Side-chain swaps in an antibody Fv directed at a TIGR02450 family protein

The target was a TIGR02450 family Trp-rich protein from Bradymonadaceae, or possibly one domain of it.

Target sequence: MSIQAPHNPKKLMGTQWTAVNVENRRRHWEVIELHLTTDEVLLRAVIDGHTLRVEWRALRNREDWEPGWKK

Starting Fv: VH: EVQLVESGGGLVQPGGSLRLSCAASGFDFSRYLMHWVRQAPGKGLEWVASILAIVGIIYYADSVKGRFTISADTSKNTAYLQMNSLRAEDTAVYYCARSPDPRGGSGNLAMEYWGQGTLVTVSS VL: DIQMTQSPSSLSASVGDRVTITCRASQDIGDYLAWYQQKPGKAPKLLIYSATSLQSGVPSRFSGSRSGTDFTLTISSLQPEDFATYYCQQSADPNDQFTFGQGTKVEIK

This is the structural model for those sequences.
Amino acid sequence: MSIQAPHNPKKLMGTQWTAVNVENRRRHWEVIELHLTTDEVLLRAVIDGHTLRVEWRALRNREDWEPGWKK
Amino acid sequence: EVQLVESGGGLVQPGGSLRLSCAASGFDFSRYLMHWVRQAPGKGLEWVASILAIVGIIYYADSVKGRFTISADTSKNTAYLQMNSLRAEDTAVYYCARSPDPRGGSGNLAMEYWGQGTLVTVSS
Amino acid sequence: DIQMTQSPSSLSASVGDRVTITCRASQDIGDYLAWYQQKPGKAPKLLIYSATSLQSGVPSRFSGSRSGTDFTLTISSLQPEDFATYYCQQSADPNDQFTFGQGTKVEIK
Repeated sequence: MSIQAPHNPKKLMGTQWTAVNVENRRRHWEVIELHLTTDEVLLRAVIDGHTLRVEWRALRNREDWEPGWKK
Repeated sequence: EVQLVESGGGLVQPGGSLRLSCAASGFDFSRYLMHWVRQAPGKGLEWVASILAIVGIIYYADSVKGRFTISADTSKNTAYLQMNSLRAEDTAVYYCARSPDPRGGSGNLAMEYWGQGTLVTVSS
Repeated sequence: DIQMTQSPSSLSASVGDRVTITCRASQDIGDYLAWYQQKPGKAPKLLIYSATSLQSGVPSRFSGSRSGTDFTLTISSLQPEDFATYYCQQSADPNDQFTFGQGTKVEIK
């Protein structure tokens, strides 16, 4: 893979992600908060602002997420 | 102040083409889901197309797929609807509309701002 | 595609009446339902978003409710400015459609 997810969770702020399994039109996401005491980040869907709290290592799972805003 | 101003409507023959414009002011339209909605004379509202320019996402109603193209010029803060192969049933007032600011976190796509509309008449 | 069926297609009412308009979705759409008001010659105006949430600046006599796939717009005491056509609209369609109901015209009795 030419693009890799960051391994340092402190570098996740502001990063862009594409959901592999799109629900409710929420294909494109952005990290808007770091919650590292619980090993989590807050994602916000670009289309409607819906938020999703995920454990940050889950962003490495290519079955669920791709780095960047892909089509 | 949020404003949406449609232009480009007019009289066109069947099979002809028109390009509609939706000029946005008071916000960066590229971050918002933008819509075209039409209303034939005496009829209800019909959604036509939507664009989220910052990520390049586009949706079309089945009735216009292959004939209409929605696009954006972010440097002009303007959305376009290119209408080709026009038919009599495309006669309508065409509205431009905007969904809420996604950064407000509402999680909804309701069309909260509307322009005044531009009339397209497809007639021999 | 999700179909939205409004009822009634029209109704007559007097000022002060309680008015109820129903919209049924052909499948579960959660709360992704909006209500609009449109007066002749004007653009639509958003009244209710997310099925039950009142848009800023909309009078409190308007309310929305949901029971499963049945959605209701209620005007608790009809005012002269409320004679208009009302539309519901879904934004949940997995086939990326934004379908409106066919509309309900509220007329003076």

The site comprised a largely basic stretch from Asn24 to His28, nearby Glu30, a segment from Arg44 to His50 containing Val46, Ile47 and Asp48, and Trp69. Antibody residues carry the prefix H: (heavy chain) or L: (light chain), target residues have none, and numbering is sequential along each chain. All structures and effects below came from a prediction model, and real binding may differ. Each step was compared with the working design, the best one up to that point.

Step 1 was L:Asp96Tyr, in CDR-L3, where the aspartate formed a salt bridge with Arg25 and bonded to it through the main chain. The swap was predicted to weaken binding and was dropped. Tyrosine packed against Arg25 and hydrogen-bonded to its backbone, but both original interactions disappeared, as did a main-chain bond from L:Gln97. Aromatic packing apparently could not replace this polar network.

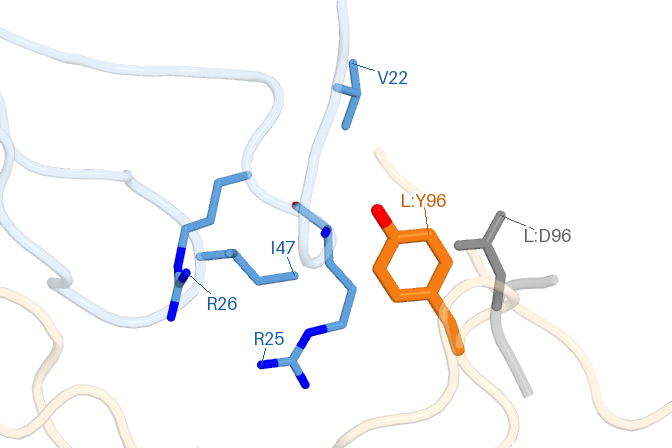
L:Asp96Tyr near Arg25, Arg26 and Ile47, with the old side chain gray, the new one orange and target residues blue. In every panel, a dashed line is a polar contact in that particular model; the text goes by what most predictions agree on, which may be fewer bonds.

Step 2 combined H:Ser106Gln in CDR-H3 with L:Asp93Gly in CDR-L3. The serine had only grazed Asp48, and the aspartate Arg25. Predicted binding was improved, and this became the working design. Neither new residue made much contact, but the L:Ala92 backbone gained a hydrogen bond to Arg25, while L:Asp96 lost its salt bridge. Glycine may have let the loop settle around the arginine, although neither swap can be credited alone.

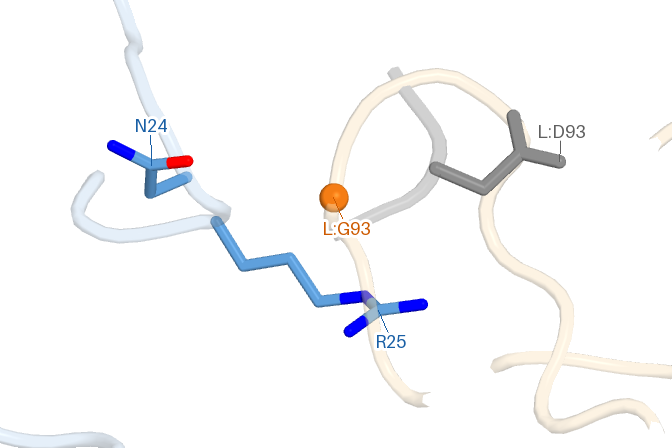
L:Asp93Gly beside Asn24 and Arg25.

Step 3 introduced H:Pro102Phe, H:Gly105Trp and H:Leu109Glu into CDR-H3. The proline had rested on Asp48, the leucine on Ile47 and Asp48, and the glycine lightly on Gly49. Predicted binding was sharply reduced, and the set was discarded. No reliable binding arrangement emerged, so new contacts could not be assigned. Crowding by the aromatic rings and repulsion between glutamate and Asp48 were both plausible causes.

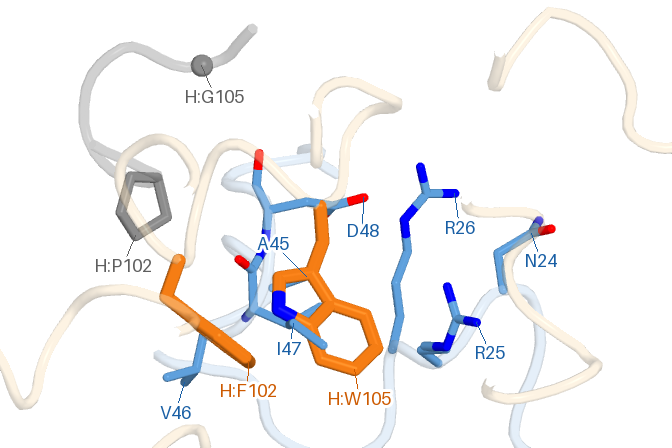
H:Gly105Trp and H:Pro102Phe overlaid on the earlier design's pose, near Asn24 to Arg26 and Ala45 to Asp48.

Step 4 paired H:Gly105Leu with H:Asn108Tyr, replacing residues that just reached Gly49 and Asp48, respectively. The pair was predicted to weaken binding and was not kept. The larger side chains made the same faint contacts, which left the loss unexplained, though the loop's shape may depend on glycine at H:105.

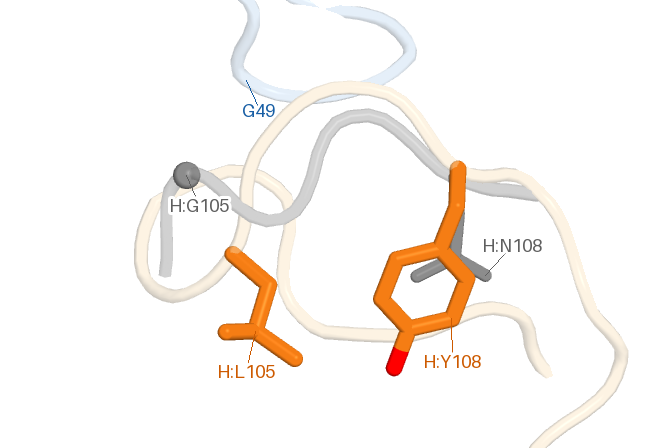
H:Gly105Leu and H:Asn108Tyr, shown with Gly49.

Step 5 made three swaps: H:Ile57Glu, H:Glu112Asp and L:Asn95Ser. The isoleucine, in CDR-H2, had packed against His28, and the other two had no persistent target contact. Together they were predicted to strengthen binding, and all were carried forward. H:Glu57 kept the His28 packing and added a salt bridge to Arg27, the L:Ser95 backbone bonded to Arg25, and H:Tyr59 settled against Ile47. H:Asp112 made no steady contact. An acid beside this basic stretch and another bond to Arg25 could each have helped.

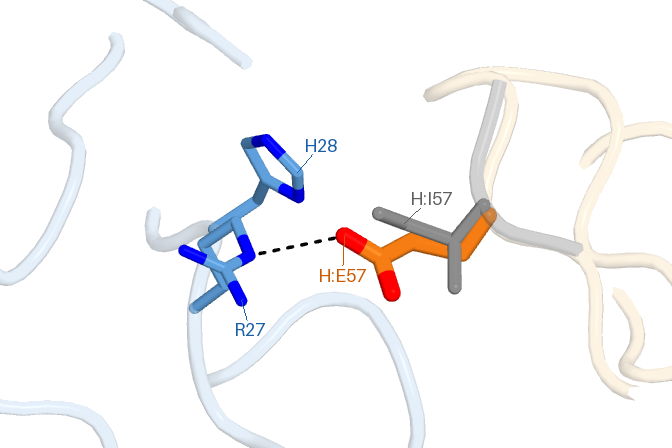
H:Ile57Glu with Arg27 and His28.

Step 6 was H:Gly107Thr, at a CDR-H3 residue joined to Asp48 by a backbone-to-backbone hydrogen bond. Predicted binding was improved, and the threonine entered the working design. It made the same bond, so its contacts did not account for the gain. A small branched residue may have steadied the loop in a shape suited to that bond.

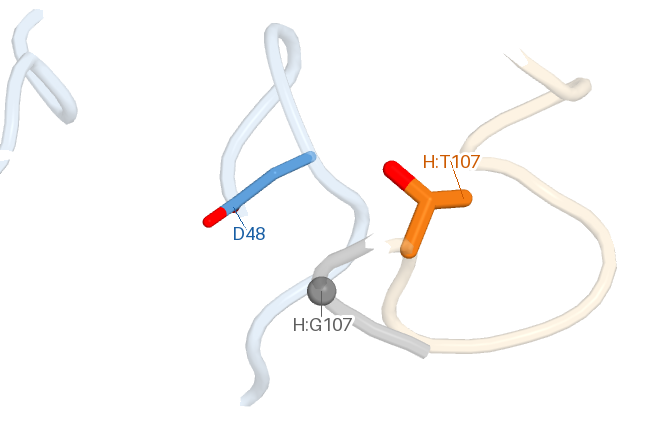
H:Gly107Thr beside Asp48, with the earlier binder overlaid on the new pose.

Step 7 joined H:Leu52Val to L:Ala92Ser. The leucine, in CDR-H2, had packed against Val46 and Ile47, and the alanine's backbone had bonded to Arg25. Predicted binding was essentially unchanged, so the working design stood. Valine only brushed the hydrophobic pair, serine kept the backbone bond, and H:Glu57 exchanged its Arg27 salt bridge for a hydrogen bond to His28. Both conservative swaps appeared to be tolerated.

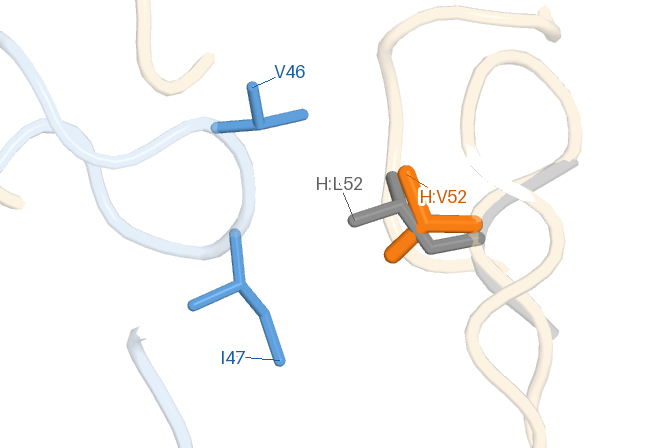
H:Leu52Val facing Val46 and Ile47.

Step 8 comprised H:Gln106Ser, H:Thr107His and L:Phe98Ile. In the working design, the glutamine now packed against His50 and hydrogen-bonded to it, the threonine bonded to the Asp48 backbone, and the phenylalanine lay against Arg25. The combination was predicted to weaken binding and was set aside. The serine and isoleucine made only faint contacts, L:Ala92 lost its bond to Arg25, and H:Pro102 and H:Leu109 came off Ile47. These losses probably outweighed the gains, which included a bond from H:His107 to the Ile47 backbone.

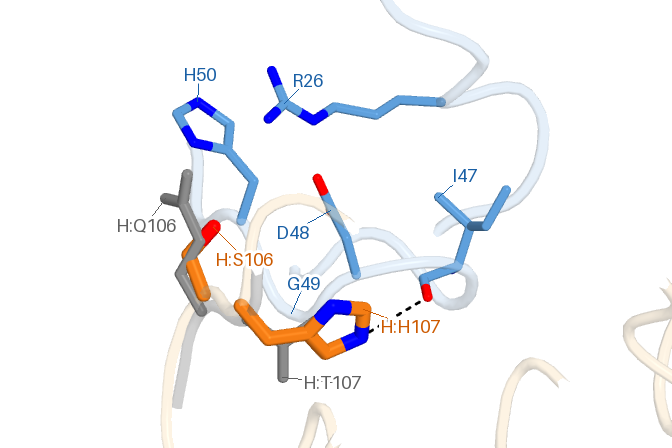
H:Gln106Ser and H:Thr107His among Arg26, Ile47, Asp48, Gly49 and His50.

Step 9 combined H:Leu52Val, L:Asp31Asn and L:Ala92Ser. The leucine had contacted Val46 and Ile47 and the alanine Arg25, whereas the CDR-L1 aspartate had no lasting partner on the target. Predicted binding stayed about level, and none was adopted. Valine again loosened the packing, serine retained the bond, and H:Glu57 traded Arg27 for hydrogen bonds to His28. Asparagine made no steady contact, which probably explained why it added nothing.

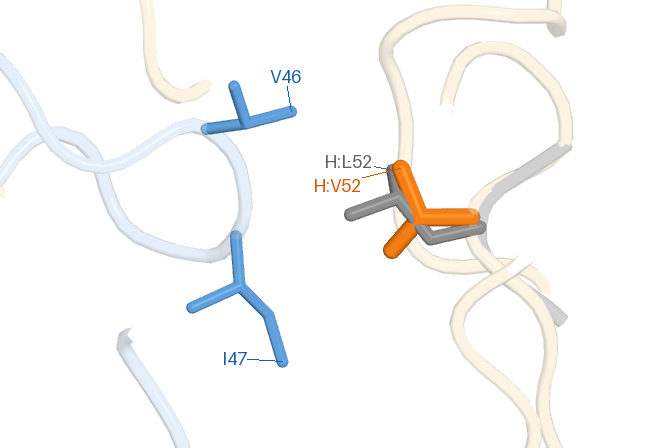
H:Leu52Val shown with Val46 and Ile47.

Step 10 was H:Leu52Tyr, replacing the same leucine against Val46 and Ile47. This was predicted to weaken binding greatly and was rejected. Tyrosine packed against both residues and bonded to the Val46 backbone, and H:Glu57 bonded to His28. However, H:Arg31 lost its salt bridge with Glu30 and its proximity to the like-charged Arg44. The large ring may have pushed the heavy chain out of position, at a cost its own contacts could not repay.

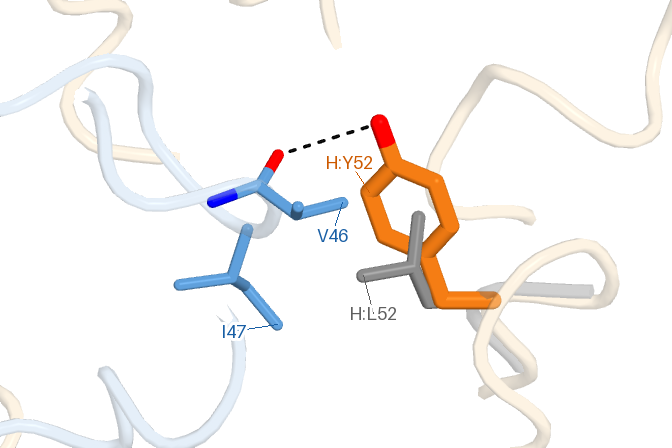
H:Leu52Tyr next to Val46 and Ile47.

Step 11 tested L:Ala92Ser alone, at the residue whose backbone bonded to Arg25. Predicted binding was about the same, and alanine stayed. Serine preserved the bond, as expected for an interaction that does not use the side chain.

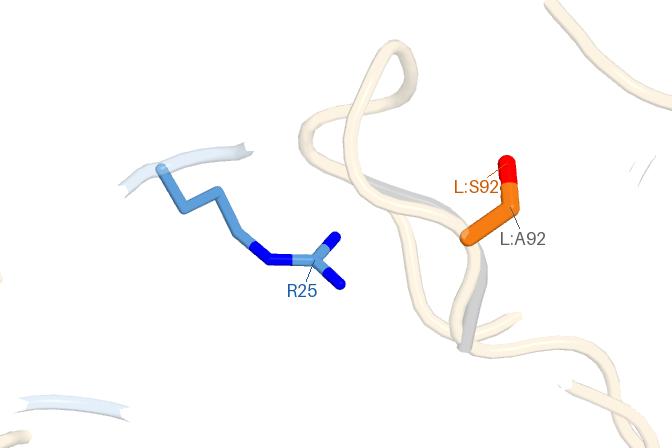
L:Ala92Ser beside Arg25.

Step 12 was H:Gly105Val, where the glycine lay lightly against Asp48 and Gly49. Predicted binding was reduced, and glycine was retained. Valine made no steady contact, H:Thr107 lost its backbone bond to Asp48, and H:Gln106 shifted its hydrogen bond from His50 to the Gly49 backbone. Glycine probably permitted a loop shape that larger residues resisted, consistent with the leucine and tryptophan variants.

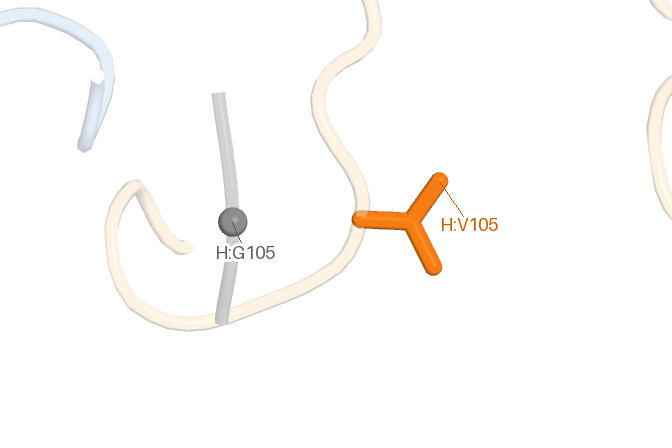
H:Gly105Val, with the earlier binder overlaid on the new pose and no target residue near enough to draw.

Step 13 brought together H:Val55Tyr, H:Arg103Ile and H:Thr107Tyr. The valine had packed against His28 and Trp69, the arginine against Arg44, and the threonine had bonded to Asp48. Predicted binding fell steeply, and the swaps were dropped. H:Tyr55 contacted Val46 and Trp69 but not His28, H:Ile103 still met Arg44, and H:Tyr107 had no stable contact. Despite a few gains elsewhere, the salt bridge from H:Arg31 to Glu30 and the packing of H:Leu52 on Val46 were lost. The added bulk may have unseated the heavy chain, but no single swap could be blamed.

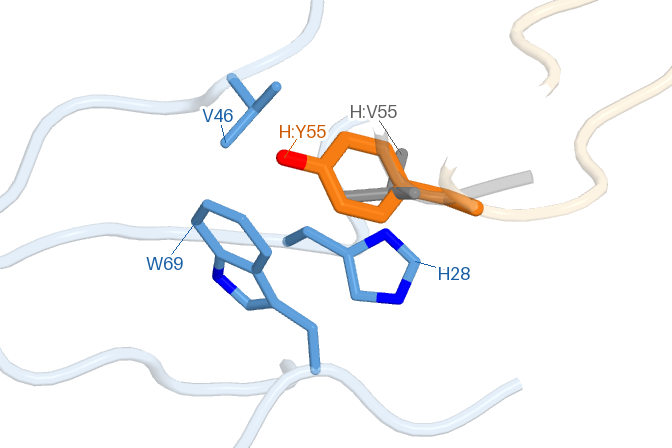
H:Val55Tyr with His28, Val46 and Trp69.

Step 14 applied H:Leu52Val alone to the leucine packed against Val46 and Ile47. No appreciable change in binding was predicted, and leucine remained. Valine made lighter contact, H:Leu109 left Ile47, and H:Glu57 again exchanged its Arg27 salt bridge for a bond to His28. The position seemed to accept a smaller side chain far more readily than a larger one.

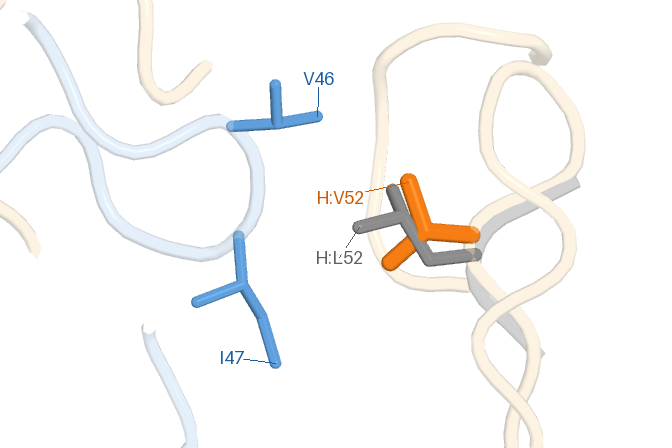
H:Leu52Val against Val46 and Ile47.

Step 15 combined H:Tyr59Met, H:Leu109Ile and L:Gly93Ile. The tyrosine had packed against Arg25 and Ile47, the leucine against Ile47 and Asp48, and the glycine had skimmed Asn24 and Arg25. The set was predicted to weaken binding and was not retained. L:Ile93 packed against Asn24, Arg25 and Asp48, and H:Glu57 gained a salt bridge to Arg25 while leaving His28. Both new heavy-chain residues lost Ile47, however, and L:Ser91 and L:Ala92 lost their bonds to Arg25. The extra contacts apparently did not compensate.

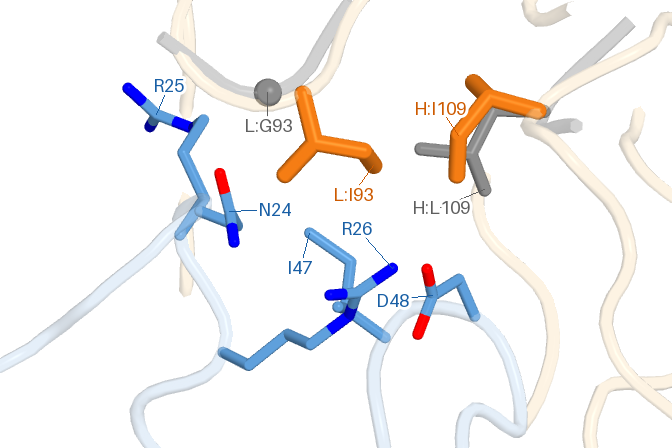
L:Gly93Ile and H:Leu109Ile near Asn24, Arg25, Arg26, Ile47 and Asp48.

Step 16 isolated L:Asp31Asn, at a position without steady target contact. Predicted binding was effectively unchanged, and aspartate was kept. Asparagine likewise found no partner, suggesting that this charge mattered little.

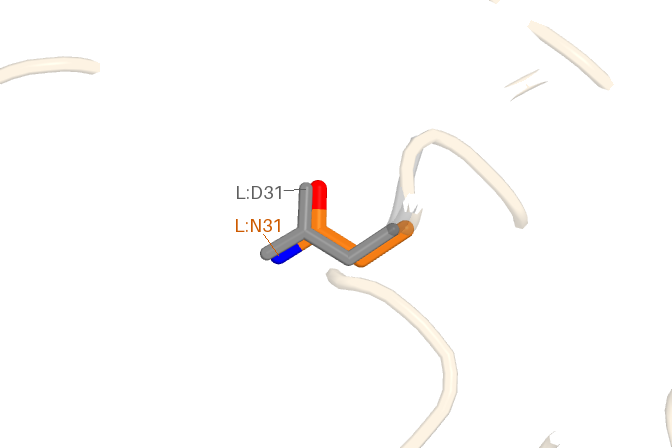
L:Asp31Asn, with no target residue near enough to draw.

Step 17 paired H:Pro102Val with L:Gly93Gln. The proline had packed across Val46, Ile47 and Asp48, and the glycine had lightly met Asn24 and Arg25. Predicted binding was greatly reduced, and the pair was discarded. Valine contacted Asp48 and Gly49 but not the hydrophobic pair, and glutamine packed against Asn24. H:Gln106 lost His50 and H:Thr107 lost its Asp48 bond. Proline's rigid ring may have organized CDR-H3, although the light-chain swap could also have contributed.

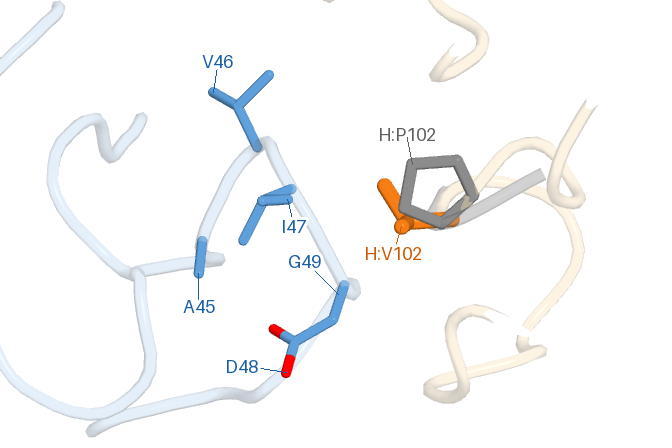
H:Pro102Val alongside Ala45, Val46, Ile47, Asp48 and Gly49.

The best design overall was the one reached in step 6, carrying H:Ile57Glu, H:Ser106Gln, H:Gly107Thr, H:Glu112Asp, L:Asp93Gly and L:Asn95Ser. Its interface was modelled with confidence, and its predicted binding was much improved over the start.

Final Fv: VH: EVQLVESGGGLVQPGGSLRLSCAASGFDFSRYLMHWVRQAPGKGLEWVASILAIVGEIYYADSVKGRFTISADTSKNTAYLQMNSLRAEDTAVYYCARSPDPRGGQTNLAMDYWGQGTLVTVSS VL: DIQMTQSPSSLSASVGDRVTITCRASQDIGDYLAWYQQKPGKAPKLLIYSATSLQSGVPSRFSGSRSGTDFTLTISSLQPEDFATYYCQQSAGPSDQFTFGQGTKVEIK

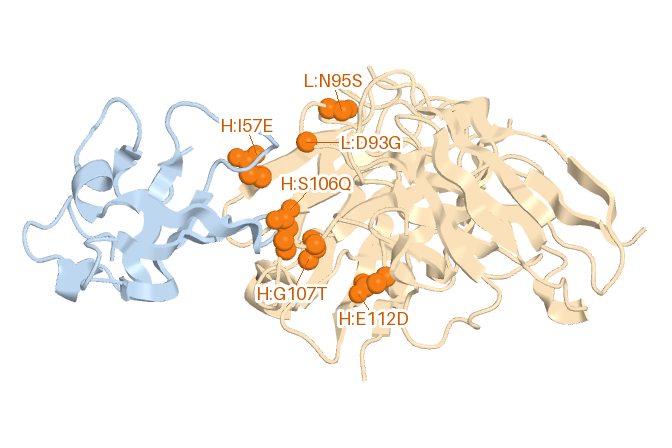
The whole final complex, with the target pale blue, the binder pale orange and side chains that differ from the start as orange spheres.

The predictions favored a binder that held Arg25 with backbone hydrogen bonds from L:Ser91, L:Ala92, L:Ser95 and L:Gln97, with glycine at L:93 and aromatic packing from L:Phe98 and H:Tyr59. The Val46 and Ile47 patch suited compact nonpolar residues: leucine at H:33 and H:109, leucine or valine at H:52, and proline at H:102. CDR-H3 fared best with glycine at H:105, glutamine at H:106 reaching His50, and threonine at H:107 bonding to the Asp48 backbone. Around this core, H:Ile54 and H:Val55 covered Trp69, L:Tyr32 bonded to Arg26, H:Arg31 paired with Glu30, and H:Glu57 engaged Arg27 or His28.

The predictions disfavored tyrosine at H:52 or L:96 and added bulk at H:105. Combinations that replaced H:Pro102, H:Leu109 or L:Gly93, or put an aromatic ring at H:107, also fared poorly, though those swaps were never isolated. Preserving the backbone bonds and the close fit around Ile47 generally appeared to matter more than adding contacts with larger side chains.